Q: The target is a carrier domain-containing protein from Euzebyales, and the binder is a nanobody.

Target sequence: MTDPSRPSRPDPRIATALRDLFGIPESDLRADAELDADLHLDSLSVVELQVALEESTGVRINPEDPSAIRTLGDLQSVLEAAIATGQPAFPSLKLSEDR

Starting nanobody: EVQLVESGGGLVQTGGSLRLSCTASGSIIRFLSMGWYRQVPGTQYELVAGITSSGAIVYEDSVKGRFTISRDNAKNTLYLQMNSLKPEDTGMYYCAGRRRGLLSRSWGQGTQVTVSS

How does the starting design sit?

A: Every structure and binding outcome here is computed, not measured. Residues are numbered sequentially along each chain, without an antibody scheme.

The nanobody covers a mostly helical patch. In CDR1, Leu32 rests against target Leu21 and Glu48, while Ser33 touches target Leu44 and hydrogen-bonds to Glu48. Binder Leu47 and Val58 also cover Leu44, and framework Tyr37 hydrogen-bonds to target Asp42. In CDR3, Arg98 and Arg105 form salt bridges with target Glu48 and Asp42 respectively, Arg98 and Leu103 lie against target Phe22, and Gly101 makes backbone hydrogen bonds with target Asp20 and Leu21.

Q: Could the nanobody swaps R100Y+L102P weaken the interaction with the target?

A: Yes, they are predicted to weaken it. Both CDR3 residues originally just graze the target around Leu21. Tyr100 gains a hydrogen bond to target Glu55, but Pro102 makes no lasting contact, and binder Leu103 comes off target Phe22. Proline may bend the loop unfavorably.

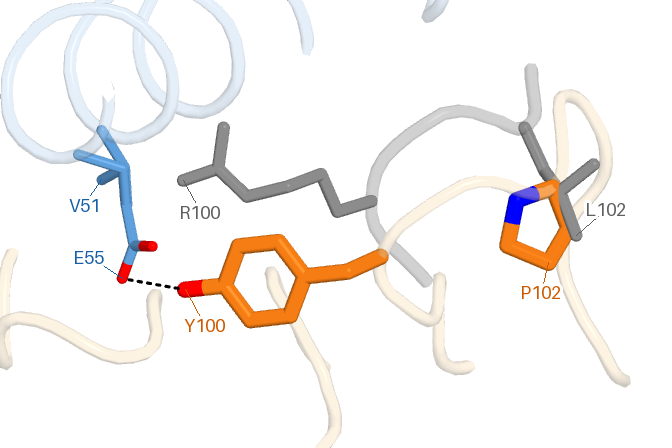
R100Y+L102P near target Val51 and Glu55, with the earlier binder overlaid on the new pose, old side chains in gray, new ones in orange and target residues in blue. Throughout, dashed lines are the polar contacts of just the one model drawn; only those that persist from model to model count as bonds in the text.

Q: Does the S33W+G101A variant still hold onto the target as well as before?

A: No, its predicted hold is far weaker, and no reliable pose emerges. Tryptophan may be too large for Ser33's place against target Leu44 and Glu48, and alanine may strain the backbone pairing that Gly101 provides.

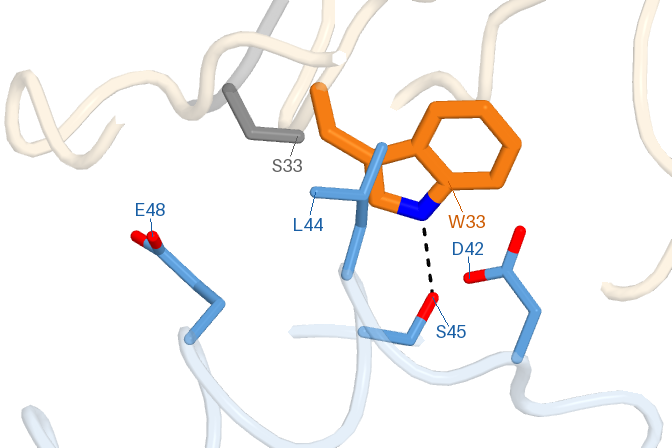
S33W with target Asp42, Leu44, Ser45 and Glu48.

Q: Does S33V+G35N leave binding unchanged?

A: No, predicted binding drops sharply, with no dependable placement. Valine lacks the hydroxyl that Ser33 offers target Glu48, while asparagine could crowd target Leu44, which CDR1's Gly35 only brushes.

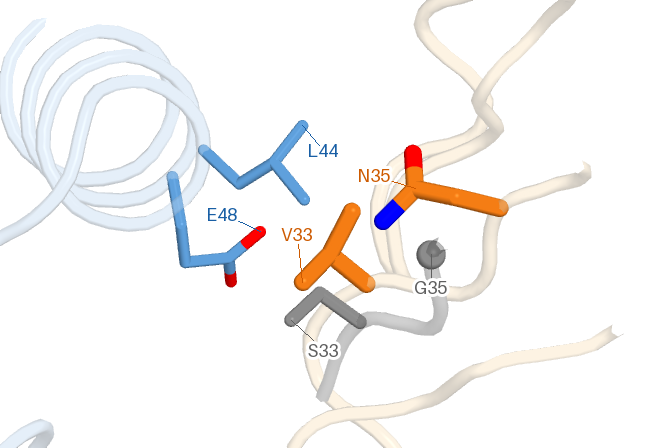
S33V+G35N beside target Leu44 and Glu48.

Q: Is L103S+R105Y better, worse or a tie?

A: Worse, as modelled. Ser103 has a backbone hydrogen bond to target Phe22 but lacks leucine's packing. Tyr105 hydrogen-bonds to target Asp42 and Ser45, yet cannot replace arginine's salt bridge. Elsewhere, binder Ser53 takes over from Ser33 at target Glu48, and Val58 leaves target Leu44. The new hydrogen bonds apparently do not repay the lost charge and packing.

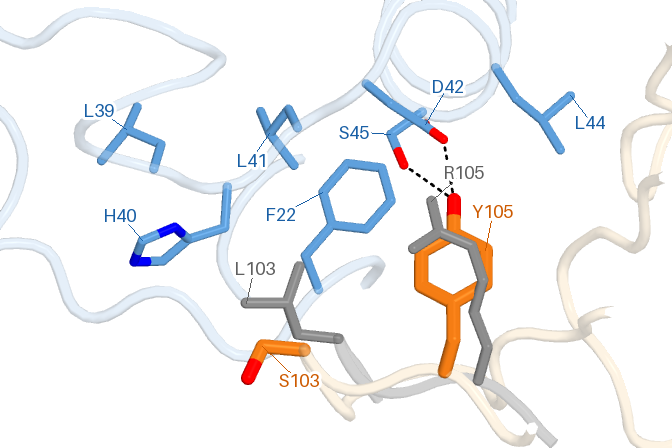
L103S+R105Y with target residues including Phe22, Asp42 and Ser45.

Q: Does G35L+R98V reduce how well the binder holds on?

A: Yes, the computed hold is greatly reduced, and the pose is uncertain. Valine cannot reproduce Arg98's salt bridge to target Glu48, and Leu35 adds bulk near target Leu44. Either could be responsible.

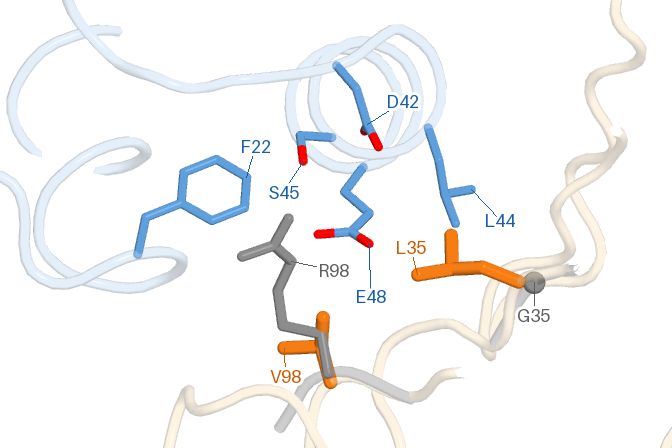
G35L+R98V overlaid on the earlier pose, near target Phe22, Leu44 and Glu48.

Q: Could R98S+R105Y weaken the interaction?

A: Yes, it is expected to weaken it severely, leaving no trustworthy pose. Both arginines that pair with target Glu48 and Asp42 are gone. Tyr105 still allows a pose alongside L103S, so losing Arg98 as well plausibly leaves too little positive charge for this acidic patch.

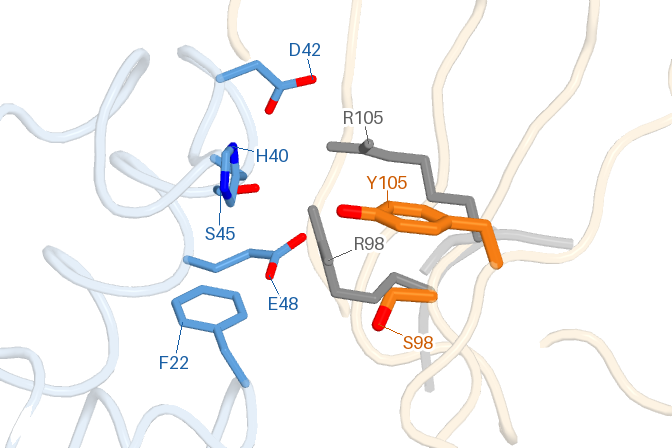
R98S+R105Y overlaid on the earlier pose, near target Phe22, Asp42 and Glu48.

Q: Does L32Y+A56M hold on as well as the starting design?

A: No, it is predicted to hold less well. In CDR2, Met56 settles against target Val47 and Val51, which alanine hardly reaches. However, Tyr32 loses leucine's contacts with target Leu21 and Glu48, and binder Ser33 slips off target Leu44. The disturbance to CDR1 seems to outweigh the added hydrophobic contact.

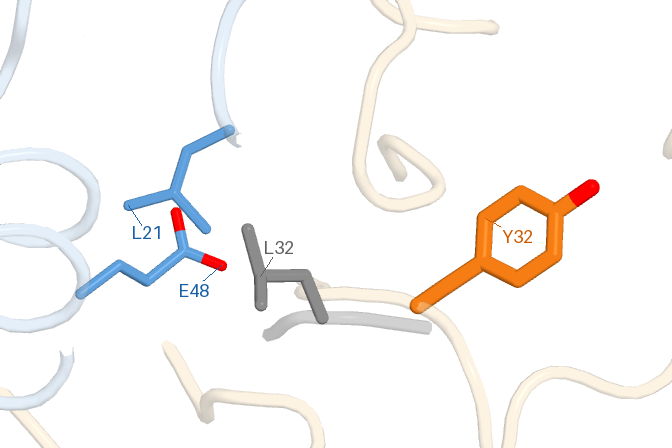
L32Y with target Leu21 and Glu48.

Q: Does G50A+R105K leave binding unchanged?

A: No, modelled binding falls steeply, without a convincing pose. CDR2's Gly50 skims target Leu44, where even a methyl group may not fit. Lysine keeps Arg105's charge but lacks the branched head that engages both target Asp42 and Ser45. The two effects cannot be separated.

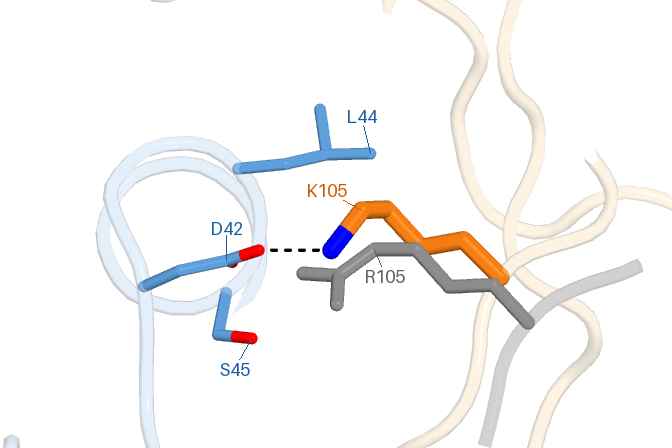
R105K with target Asp42, Leu44 and Ser45.

Q: How would you tag R100K+L102G: better, worse or tie?

A: A predicted tie, so the starting design remains the current lead. Lys100 gives up arginine's faint contact with target Asp20 and Leu21, and Gly102 still brushes Leu21. Neither original side chain appears to contribute much.

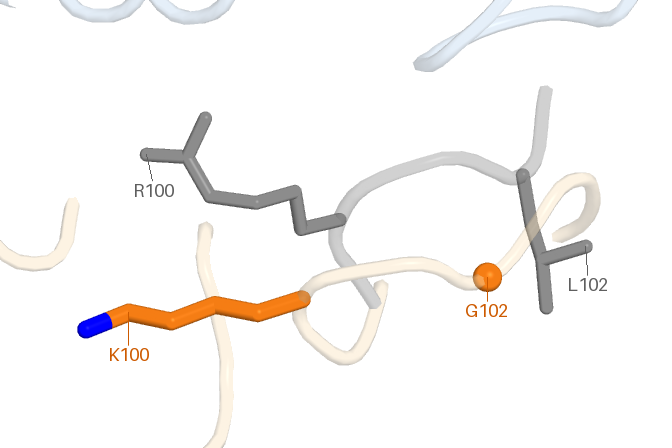
R100K+L102G, with the earlier binder overlaid on the new pose.

Q: Does S33R+G35P reduce the binder's hold?

A: Yes, the predicted hold is much reduced, with no clear docking position. Arginine might seem a match for target Glu48, but it probably needs more room than Ser33 occupies. Proline could also distort the strand near target Leu44.

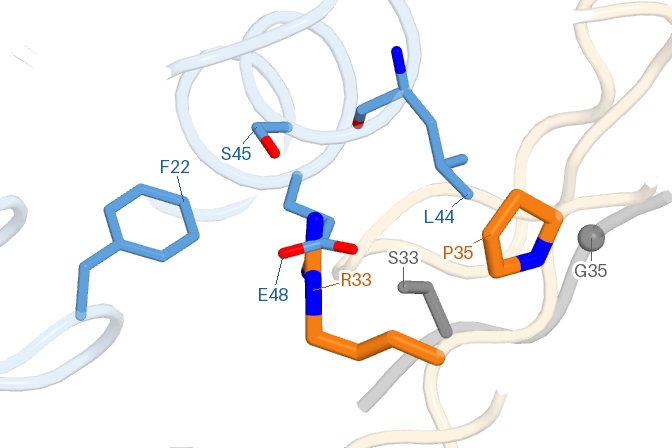
S33R+G35P overlaid on the earlier pose, with target Phe22, Leu44, Ser45 and Glu48.

Q: Could S33P+G35E weaken the interaction?

A: Yes, a large loss is predicted, and the binder cannot be placed reliably. Proline removes Ser33's hydrogen-bonding hydroxyl, while Glu35 would bring bulk and negative charge toward a target surface already bearing Asp42 and Glu48.

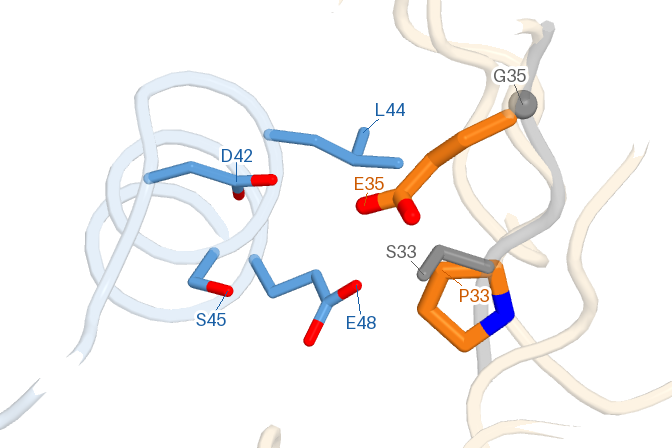
S33P+G35E overlaid on the earlier pose, with target Asp42, Leu44, Ser45 and Glu48.

Q: Does T52V+L102R still hold on as well as before?

A: Yes, and it is predicted to hold better, becoming the current lead. In CDR2, Thr52 only skims the target helix, whereas Val52 presses against target Glu48. Arg102, like leucine, just grazes target Leu21 and Phe22, though its charge may suit the acidic surroundings. Binder Leu32 and Val58 lose packing, so the contacts do not fully explain the gain.

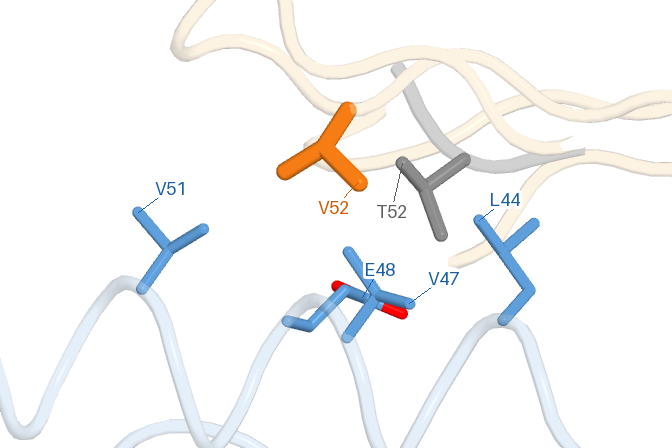
T52V with target Leu44, Val47, Glu48 and Val51.

Q: On that lead, does R100P+R102Q leave binding unchanged?

A: No, computed binding goes down. Both arginines touch the target only lightly; Pro100 has no stable contact and Gln102 brushes target Leu21. But the pose shifts: binder Gly101 loses its backbone bond to Leu21, and Leu103 lets go of target Phe22. New contacts, including a salt bridge from Arg105 to target Glu48, do not compensate. Proline or the reduced charge may unsettle CDR3.

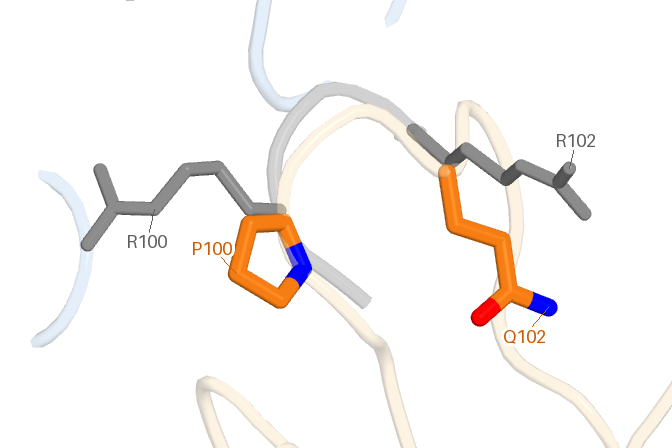
R100P+R102Q, with the earlier binder overlaid on the new pose.

Q: Is L32N+S54A better, worse or a tie?

A: Better in the prediction, and it becomes the current lead. Leu32 has only glancing contacts by this stage, whereas Asn32's amide hydrogen-bonds to target Glu48. CDR2's Ala54 grazes target Val51 and Glu55 much as serine does, and binder Arg105 gains packing against target Leu44. The hydrogen bond is a plausible cause, though neither swap is tested alone.

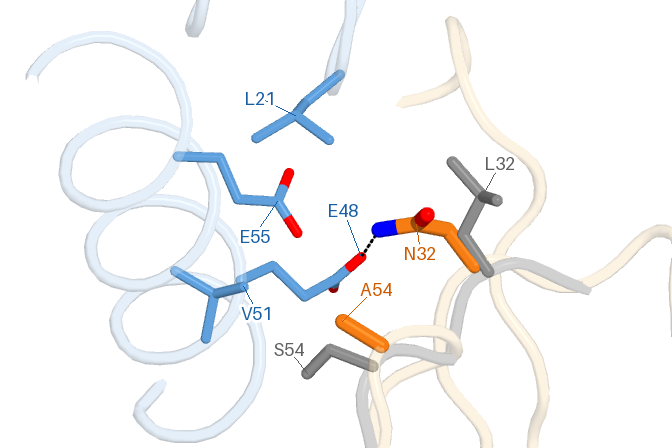
L32N+S54A with target Leu21, Glu48, Val51 and Glu55.

Q: Does I29L+R99Y reduce the hold on the target?

A: No, the modelled hold becomes firmer, making this the current lead. Binder position 29 has no persistent contact either way, and Tyr99, like arginine, merely brushes target Leu21. Elsewhere, binder Tyr37 gains packing against target Asp42, and Val58 returns to target Leu44 as Arg105 leaves it. The benefit may be indirect, through loop shape.

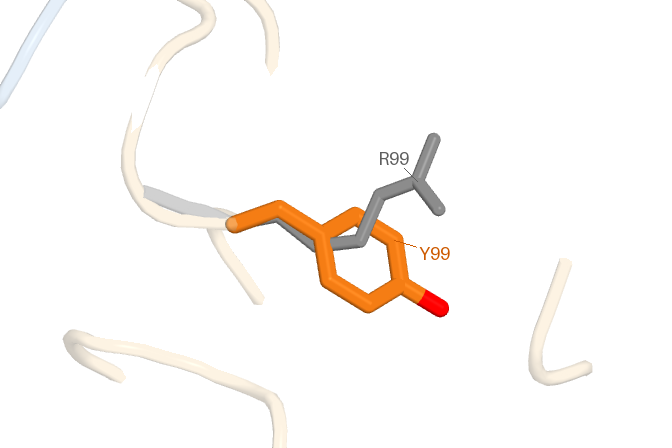
R99Y, with no target residue close enough to be drawn.

Q: Could S33K+R102S weaken the interaction?

A: Yes, it is predicted to weaken it greatly, with no credible pose. Arg102 is peripheral, whereas Ser33 nestles against target Leu44 and Glu48. Suspicion falls on the long lysine, since every variant replacing Ser33 fares similarly, although each carries a second swap.

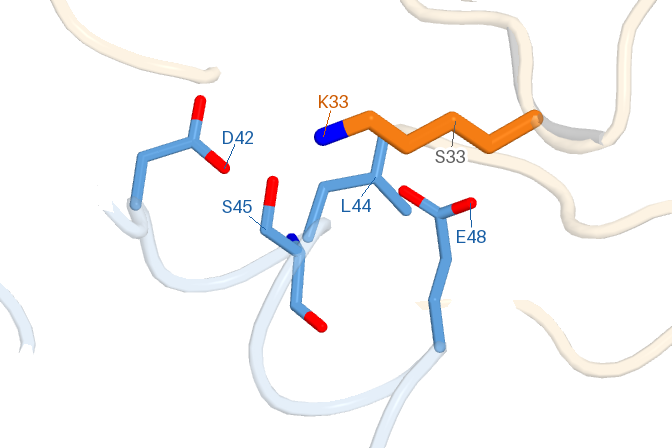
S33K overlaid on the earlier pose, with target Asp42, Leu44, Ser45 and Glu48.

Q: Does V52R+L103D hold on as well as the current lead?

A: No, it is expected to hold far less well, and it sits differently. Val52 lies against target Val47 and Glu48; Arg52 instead meets Val47 and Val51 and forms a salt bridge with target Glu54. Asp103 abandons leucine's contacts with target Phe22 and His40 and lies against Asp20. A carboxylate is probably a poor partner for that aromatic patch.

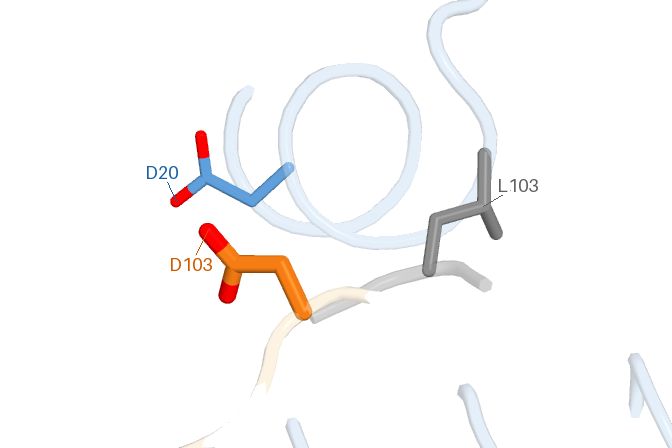
L103D near target Asp20, with the earlier binder overlaid on the new pose.

Q: Does V52T+Y99F leave binding unchanged?

A: Yes, predicted binding is about the same, and the current lead stays. Thr52 keeps valine's packing against target Glu48, though not Val47, and Phe99 still grazes target Leu21. This suggests that the tyrosine hydroxyl is dispensable and that either small branched residue serves at position 52.

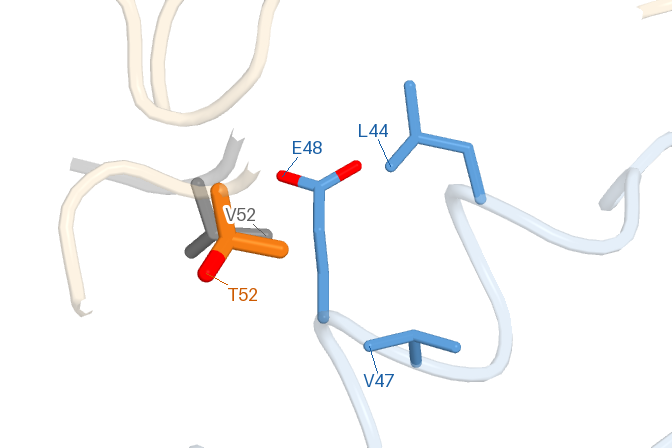
V52T with target Leu44, Val47 and Glu48.

Q: Which tag fits G35A+L103G: better, worse or tie?

A: Worse, by prediction. Ala35 brushes target Leu44 as glycine does. Gly103 keeps the backbone bond to target Phe22 but loses leucine's packing against Phe22 and His40, and binder Tyr37 loses its packing against target Asp42. The missing leucine side chain is the more visible explanation, though alanine may contribute.

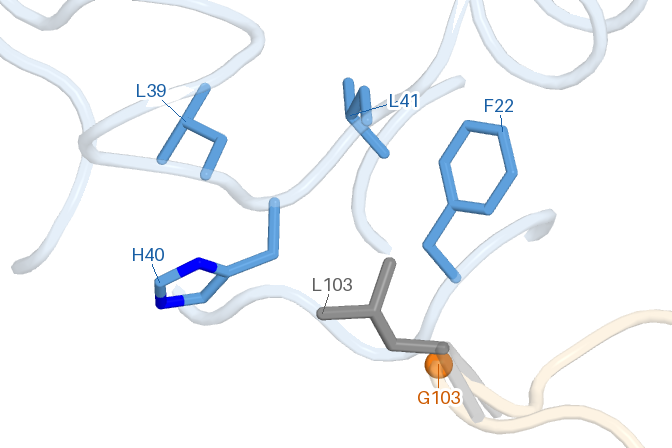
L103G with target Phe22, Leu39, His40 and Leu41.

Q: Which design comes out best overall?

A: The one carrying I29L+L32N+T52V+S54A+R99Y+L102R. It is predicted to bind far better than the start, with a confidently modelled interface.

Final sequence: EVQLVESGGGLVQTGGSLRLSCTASGSILRFNSMGWYRQVPGTQYELVAGIVSAGAIVYEDSVKGRFTISRDNAKNTLYLQMNSLKPEDTGMYYCAGRYRGRLSRSWGQGTQVTVSS

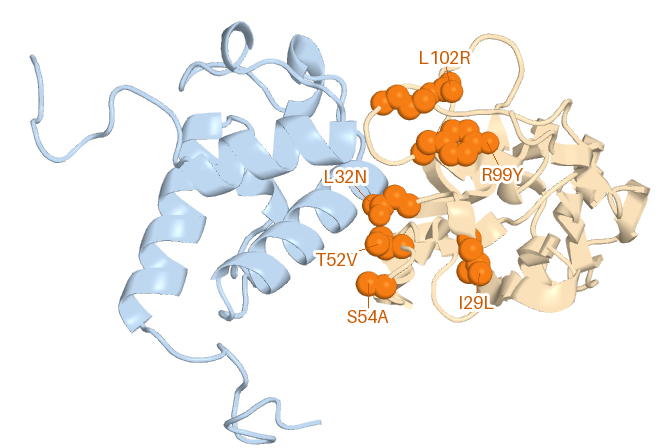
The whole final complex, with the target in pale blue, the binder in pale orange and side chains that differ from the start as orange spheres.

Q: What does this target want from a binder?

A: The predictions favor charged and polar partners for its acidic residues: binder Arg98, Ser33 and Asn32 around target Glu48, and binder Arg105 and Tyr37 at target Asp42. Beside these they favor hydrophobic cover, with binder Leu47, Val52 and Val58 over the target's Leu44 and Val47 stretch, although threonine also serves at 52. In CDR3, Gly101 and Leu103 should pair with the target backbone from Asp20 to Phe22, with leucine's side chain against target Phe22 and His40.

Binder positions 99, 100 and 102 tolerate some variety, though both variants with proline in that stretch lose ground. The predictions argue against replacing Ser33, enlarging Gly35 or Gly50, giving up Arg98 or Arg105, or making position 103 tiny or polar. Because the swaps come in pairs, each of these single-position preferences remains an inference.